# Substitutions in a nanobody modelled against a Pedobacter LuxR-type protein

The target was an HTH luxR-type domain-containing protein from an unclassified Pedobacter, possibly a single domain of it: MIYKSKFPLLIFKFNVQEILVLNLISEGLTNQQIGDKIFKSRRTIDGVRVMLLSKSGTKNTAALIAFGFRSGILV

The starting binder was a nanobody (VHH): EVQLVESGGGLVQAGGSLGLSCSASGLTSSIFDTGWYRQAPGKQREFVARIFYDGSTKYADTVKGRFTISRDNAKNTVYLQMNSLKPEDTAVYYCSSLTVRGRDYWGQGTLVTVSS

In silico complex, binder last:
Amino acid sequence: MIYKSKFPLLIFKFNVQEILVLNLISEGLTNQQIGDKIFKSRRTIDGVRVMLLSKSGTKNTAALIAFGFRSGILV
Amino acid sequence: EVQLVESGGGLVQAGGSLGLSCSASGLTSSIFDTGWYRQAPGKQREFVARIFYDGSTKYADTVKGRFTISRDNAKNTVYLQMNSLKPEDTAVYYCSSLTVRGRDYWGQGTLVTVSS
Repeated sequence: MIYKSKFPLLIFKFNVQEILVLNLISEGLTNQQIGDKIFKSRRTIDGVRVMLLSKSGTKNTAALIAFGFRSGILV
Repeated sequence: EVQLVESGGGLVQAGGSLGLSCSASGLTSSIFDTGWYRQAPGKQREFVARIFYDGSTKYADTVKGRFTISRDNAKNTVYLQMNSLKPEDTAVYYCSSLTVRGRDYWGQGTLVTVSS
């Protein structure tokens, strides 16, 4: 498998739910809309977003989305 | 292109059982969940059951204890076993999958008719 992240030695891995939530964030869905779509509470999605920011080392949604594209997680 | 194909629909007497299958082909990313929905004539489509990537499940209250959703990952197939069928279960049953890329796919539906 070709490594697609722009970050050498990717230290953090996103789980399946985190990858999905990141994709839905990049499509412009709110945490409530994401929760409705995947049968999770808005509070659960809030937590997933916090984890995405922590794992990616980014400060806000715009930086998170940029990280997603640069790393190859988003296409 | 991703395609979902339902099968197993038919006519069954009340109290009987029927098994539905939803086979996926053309997948380019992992599936987050797959679910079953149903729509009776003149009514809104309603949720029936869902199975998530981690194997956990969710059911509509109207089918709990009677329907069982399961998955065979090797075959990319999700099953809905329907027991103790009632005339109210008569509907077109659709499967739907959400991929980890956030894309929804729907099958064309399979008709289930439960006679009294």

The site comprised a helical stretch of the target from Val16 to Glu27, the helical residues Lys37 and Ile38, and loop residues including Phe39 and Val75. Numbering is sequential along each chain and follows no antibody scheme. Every structure and binding effect described here came from computation, with nothing measured.

## Trial 1: Phe32Gln/Leu98Asn

Phe32Gln/Leu98Asn was computed to be strongly unfavorable. In the starting design, Phe32 of CDR1 lay against the target's Val16, Gln17, Leu20 and Ile38, and Leu98 of CDR3 against Leu20 and Lys37. The variant could not be placed reliably. Two polar amides probably suited this largely nonpolar patch poorly, though their effects were not separated.

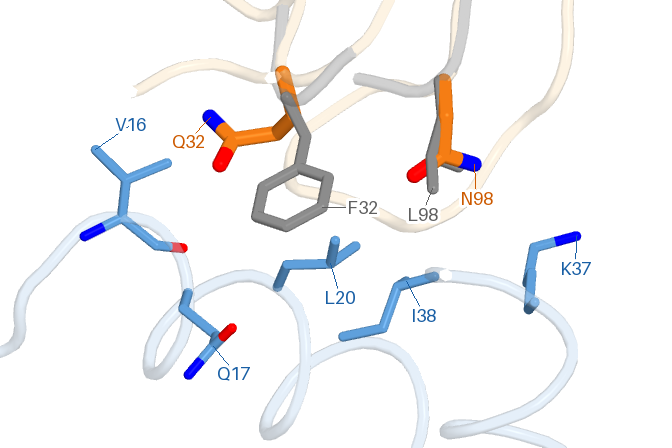
Phe32Gln/Leu98Asn laid onto the earlier pose near target Val16, Leu20, Lys37 and Ile38, with old side chains gray, new ones orange and target residues blue. Each close-up shows one of several predicted models, with close polar atoms joined by dashes; some don't hold up in repeat predictions, and the text doesn't count them.

## Trial 2: Phe32Ser

Phe32Ser left predicted binding about the same. Serine only grazed the target's Val16 and Leu20, and the binder's Leu98 lost touch with Lys37. The contacts did not explain why losing the ring cost so little. The starting design remained the baseline.

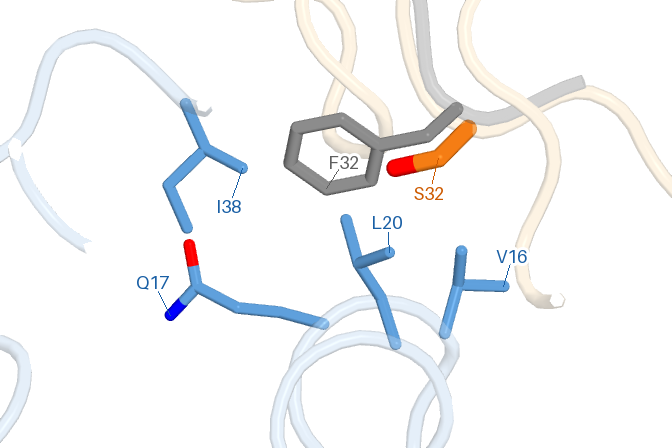
Phe32Ser with target Val16, Gln17, Leu20 and Ile38.

## Trial 3: Phe32Leu/Arg50Leu

The Phe32Leu/Arg50Leu variant came out far behind in the prediction. Arg50 of CDR2 had rested against the target's Phe39, so the pair altered contacts with both the Val16 helix and the Phe39 loop. No dependable binding mode emerged, even though both new side chains were hydrophobic.

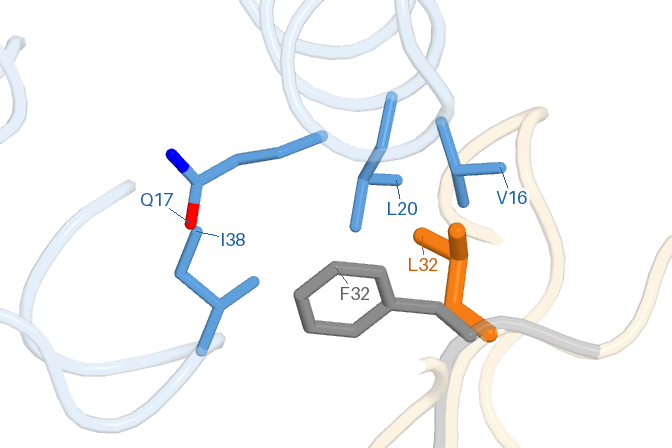
Phe32Leu laid onto the earlier pose, with target Val16, Gln17, Leu20 and Ile38.

## Trial 4: Ser30Leu

With Ser30Leu, the nanobody was predicted to bind more tightly. Ser30 in CDR1 had made no lasting contact, whereas leucine just reached the target's Val16, perhaps extending the nonpolar cover at that edge. Although the binder's Lys58 lost its contact with Phe39, this variant became the baseline.

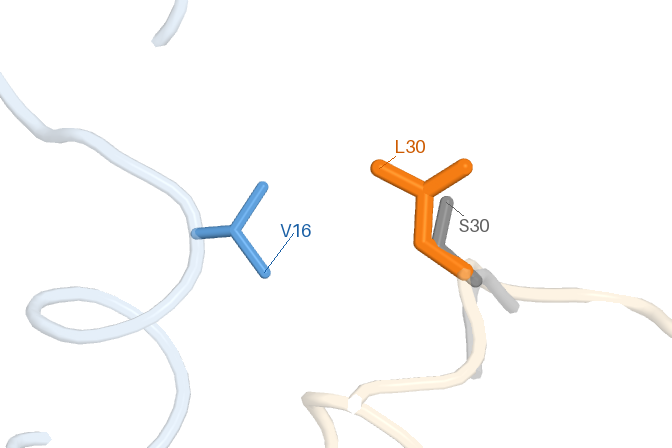
Ser30Leu beside target Val16.

## Trial 5: Tyr53Arg/Asp104Gln

Tyr53Arg/Asp104Gln was computed to be highly unfavorable. Tyr53 of CDR2 had leaned on the target's Val16, and Asp104 of CDR3 had formed a salt bridge with Lys37. The variant's placement was uncertain. Putting a charge beside the valine or neutralizing the lysine's partner could each have been responsible.

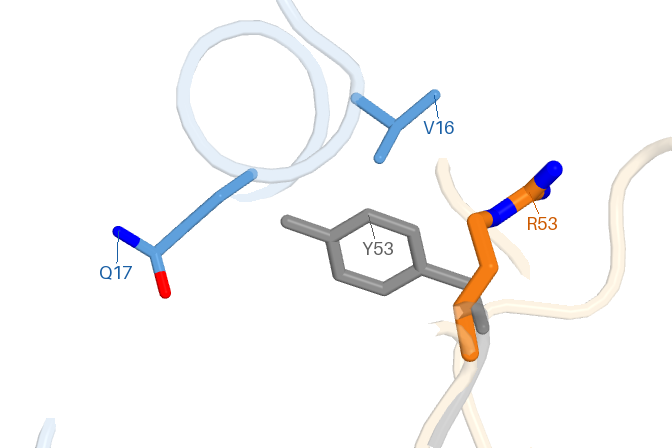
Tyr53Arg with target Val16 and Gln17.

## Trial 6: Phe32Leu/Asp104Glu

Weaker binding was predicted for Phe32Leu/Asp104Glu. Glutamate preserved the salt bridge to the target's Lys37, while Leu32 met Val16 and Leu20 but gave up the ring's contacts with Gln17 and Ile38. The binder's Leu98 left Lys37, and its Phe47 and Lys58 came against Phe39. Since Ser32 had been tolerated, lost bulk alone seemed an insufficient explanation, and the longer acid may have contributed.

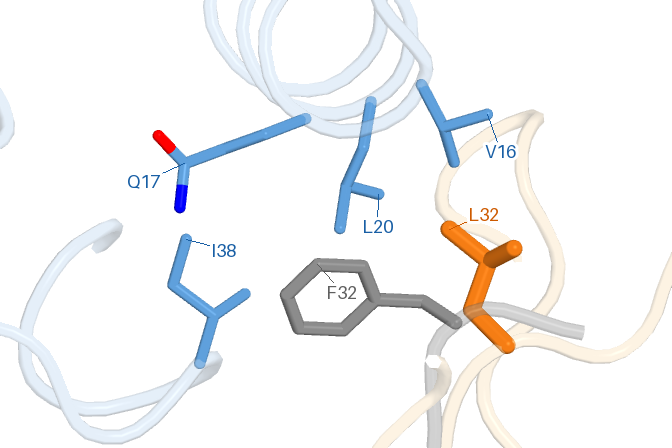
Phe32Leu with target Val16, Gln17, Leu20 and Ile38.

## Trial 7: Arg50Asp/Phe52Tyr

Arg50Asp/Phe52Tyr fell far behind the baseline in the prediction. Both original CDR2 side chains had lain against the target's Phe39, and the variant had no well-defined pose. A short carboxylate would be a poor replacement for arginine along an aromatic ring, but the added hydroxyl at position 52 could not be excluded as a cause.

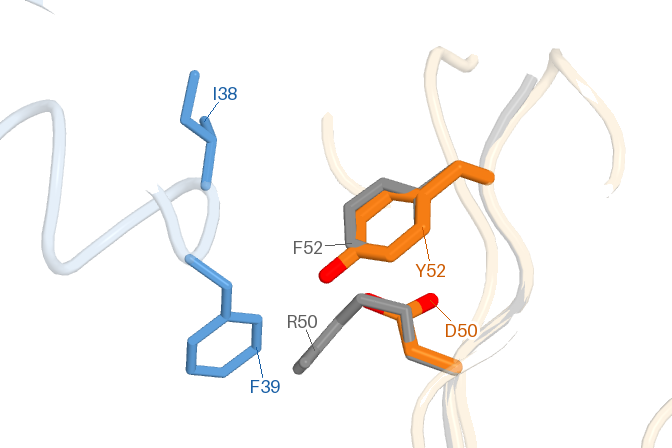
Arg50Asp/Phe52Tyr laid onto the earlier pose, with target Ile38 and Phe39.

## Trial 8: Val100Ile

Val100Ile was computed to be essentially neutral. Like valine, isoleucine at this CDR3 position sat against the target's Ile19 and hydrogen-bonded through its backbone to Asn23. The extra carbon apparently fitted without adding much, and the baseline kept valine.

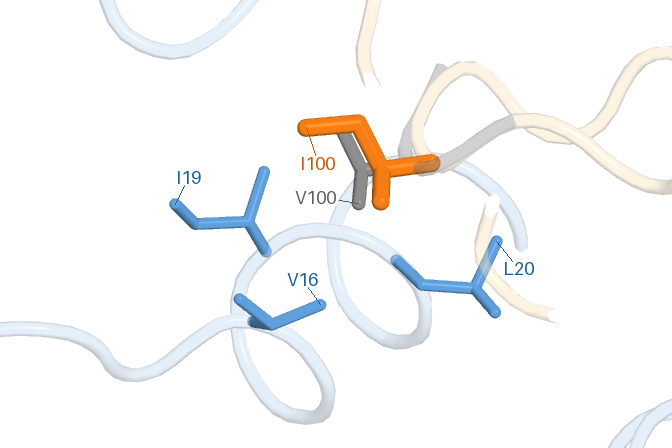
Val100Ile with target Val16, Ile19 and Leu20.

## Trial 9: Val100Phe

Val100Phe was predicted to bind much more weakly. Where valine had engaged the target's Ile19 and Asn23, phenylalanine left the nanobody without a credible placement. Given the tolerance for isoleucine, the space against the helix probably accommodated a compact branched side chain but not a ring.

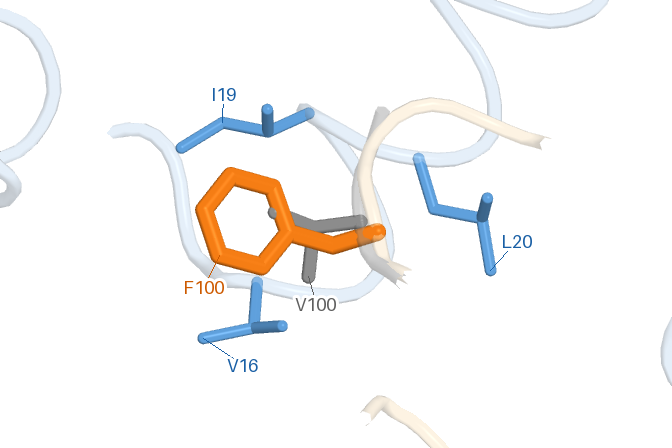
Val100Phe with target Val16, Ile19 and Leu20.

## Trial 10: Thr99Phe/Arg101Asp

The prediction put Thr99Phe/Arg101Asp behind the baseline. In CDR3, Phe99 only brushed the target's Leu20, as threonine had. Arg101 had reached Val75, whereas the shorter aspartate merely grazed Asn23, and the pose shifted. Lost reach, reversed charge or the added ring might each have moved the nanobody.

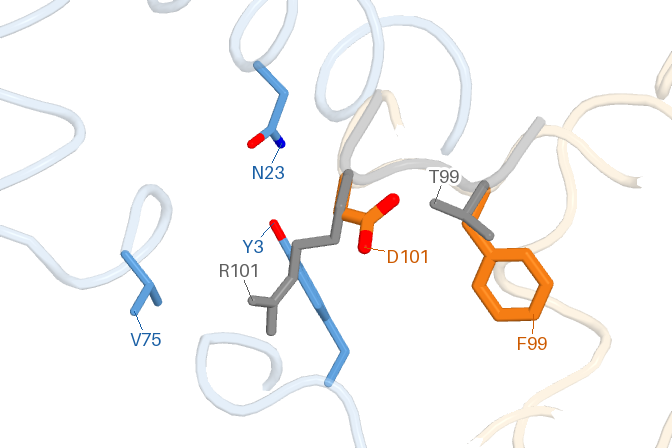
Thr99Phe/Arg101Asp with target Tyr3, Asn23 and Val75.

## Trial 11: Phe52Gln/Tyr53Phe

Phe52Gln/Tyr53Phe came out roughly level in the prediction. Gln52 traded the ring's contact with the target's Phe39 for hydrogen bonds to the Ile38 backbone and to Lys40. Phe53 stayed against Val16 and also met Gln17. The new interactions may have offset the lost packing, and the baseline was unchanged.

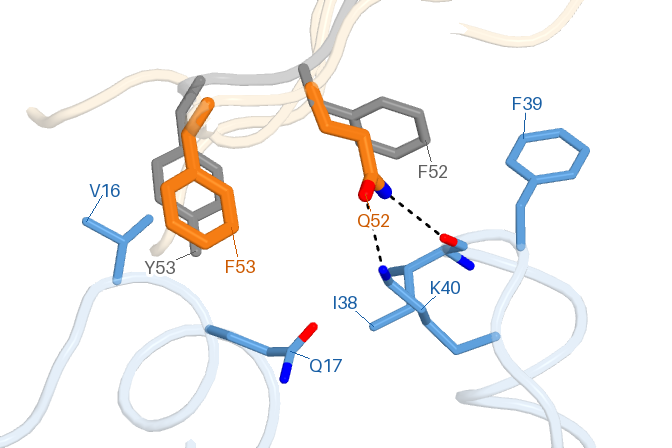
Phe52Gln/Tyr53Phe with target Val16, Gln17, Ile38, Phe39 and Lys40.

## Trial 12: Leu30Ile/Gly102Arg

For Leu30Ile/Gly102Arg, the computed effect was very unfavorable. Leu30 had lightly touched the target's Val16, and Gly102 of CDR3 had skimmed Leu20, Asn23, Leu24 and Lys37. The variant found no convincing pose. A long, charged arginine in that confined spot seemed the likelier cause, but neither substitution was tested alone.

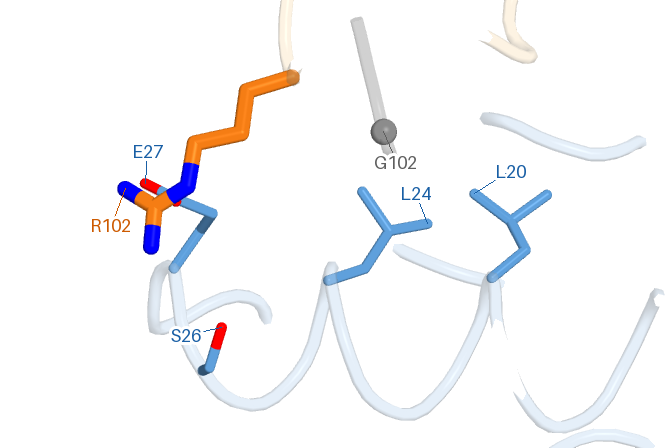
Gly102Arg laid onto the earlier pose, with target Leu20, Leu24, Ser26 and Glu27.

## Trial 13: Arg50Leu

On its own, Arg50Leu was predicted to bind more weakly. Leucine still met the target's Phe39, the binder's Phe47 and Lys58 joined it there, and Phe32 gained contact with Val16. These added contacts did not account for the decline. Arginine's length or its flat, charged guanidinium may have suited the aromatic ring better.

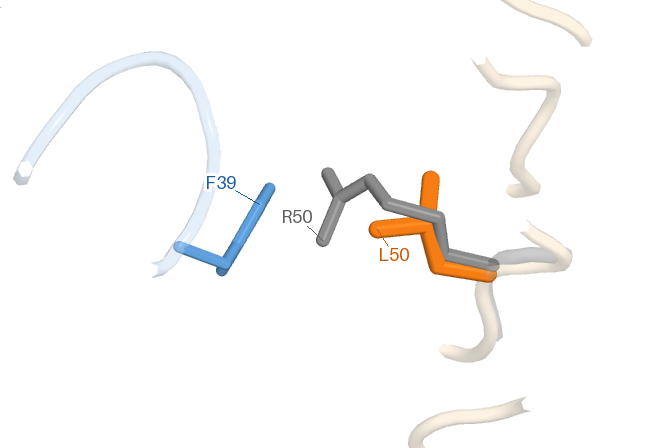
Arg50Leu beside target Phe39.

## Trial 14: Asp33Tyr/Gly102Ala

Asp33Tyr/Gly102Ala came out far ahead in the prediction. Asp33 of CDR1 had made no persistent contact, but tyrosine lay against the target's Phe39 and hydrogen-bonded to the Lys37 backbone. Ala102 settled against Asn23 and Leu24, which glycine had only skimmed, and the binder's Phe32 added contact with Val16. Both the ring and the methyl plausibly filled unused space, though their shares were unknown. The pair entered the baseline.

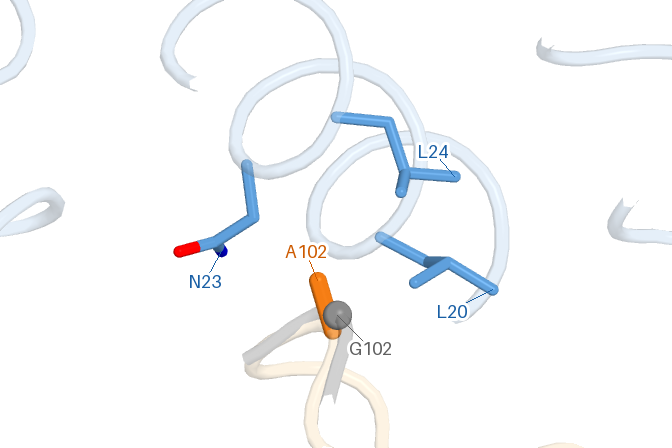
Gly102Ala with target Leu20, Asn23 and Leu24.

## Trial 15: Leu98Met

Leu98Met was computed to be unfavorable. Methionine kept leucine's contacts with the target's Leu20 and Lys37, but Lys37 lost both its backbone hydrogen bond with Tyr33 and its salt bridge with Asp104. New contacts of the binder's Phe32 and Phe52 with Lys40, and of Tyr53 with Gln17, apparently did not compensate. Branched leucine may have supported the arrangement around Lys37 better.

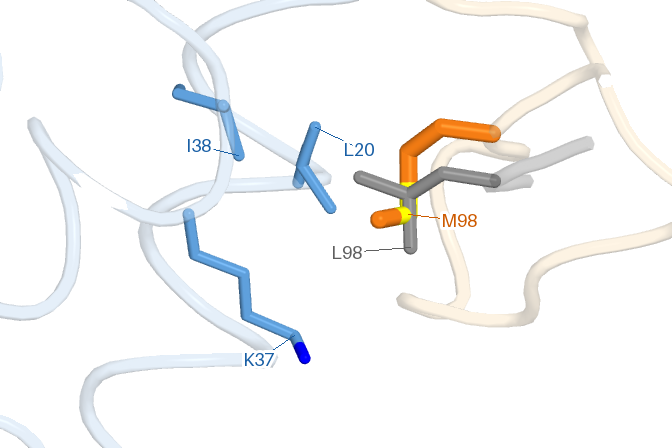
Leu98Met with target Leu20, Lys37 and Ile38.

## Trial 16: Lys58Asn/Val100Ile

Tighter binding was predicted for Lys58Asn/Val100Ile. Neither lysine nor asparagine at CDR2 position 58 made a stable contact. Ile100 retained the contact with the target's Ile19 and the backbone hydrogen bond to Asn23 but no longer met Val16, against which the binder's Leu30 now sat firmly. Val100Ile had been neutral on an earlier baseline, so the gain could have reflected Asn58 or the changed surroundings; the contacts did not settle this. Both substitutions were kept.

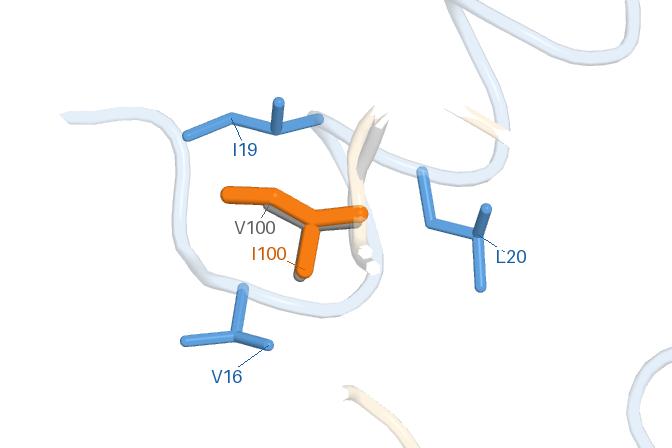
Val100Ile with target Val16, Ile19 and Leu20.

## The resulting design

The best design overall carried Ser30Leu/Asp33Tyr/Lys58Asn/Val100Ile/Gly102Ala: EVQLVESGGGLVQAGGSLGLSCSASGLTSLIFYTGWYRQAPGKQREFVARIFYDGSTNYADTVKGRFTISRDNAKNTVYLQMNSLKPEDTAVYYCSSLTIRARDYWGQGTLVTVSS

It came out far ahead of the starting nanobody in the prediction, with a confidently modelled interface. In that model, the binder's Arg101 hydrogen-bonded to the backbone of the target's Ile73, and Arg103 formed a salt bridge with Glu27.

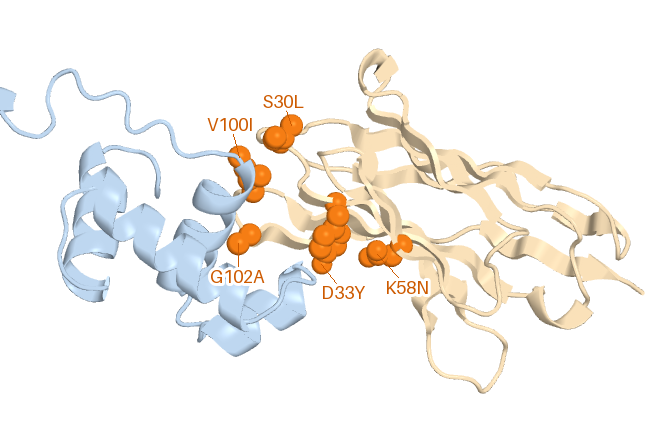
The whole final complex, with the target pale blue, the binder pale orange and side chains that differ from the start as orange spheres.

## What this target wants from a binder

Along the target's Val16 helix, the predictions favored nonpolar side chains of the right size: leucine at binder positions 30 and 98, valine or isoleucine at 100, and alanine at 102, the last introduced together with Tyr33. Phe32 and an aromatic residue at 53 covered the same region, although serine at 32 was tolerated.

Around the target's Lys37 and Phe39, the favored design combined packing with polar anchors. Tyr33 supplied both a ring and a hydrogen bond, Arg50 and Phe52 lay against Phe39, and Asp104 paired with Lys37. Position 52 also accepted glutamine alongside Phe53. Arg101 and Arg103 provided long polar side chains toward the target's Ile73 and Glu27.

The clearest things to avoid, each computed to be unfavorable alone, were phenylalanine at 100, methionine at 98 and leucine at 50. Asn98, Asp50, Arg53, Asp101, Arg102 and replacements of Asp104 appeared only in unfavorable pairs, so the evidence against each was weaker. Overall, the predictions favored filling gaps with closely fitting side chains while preserving the interactions around Lys37.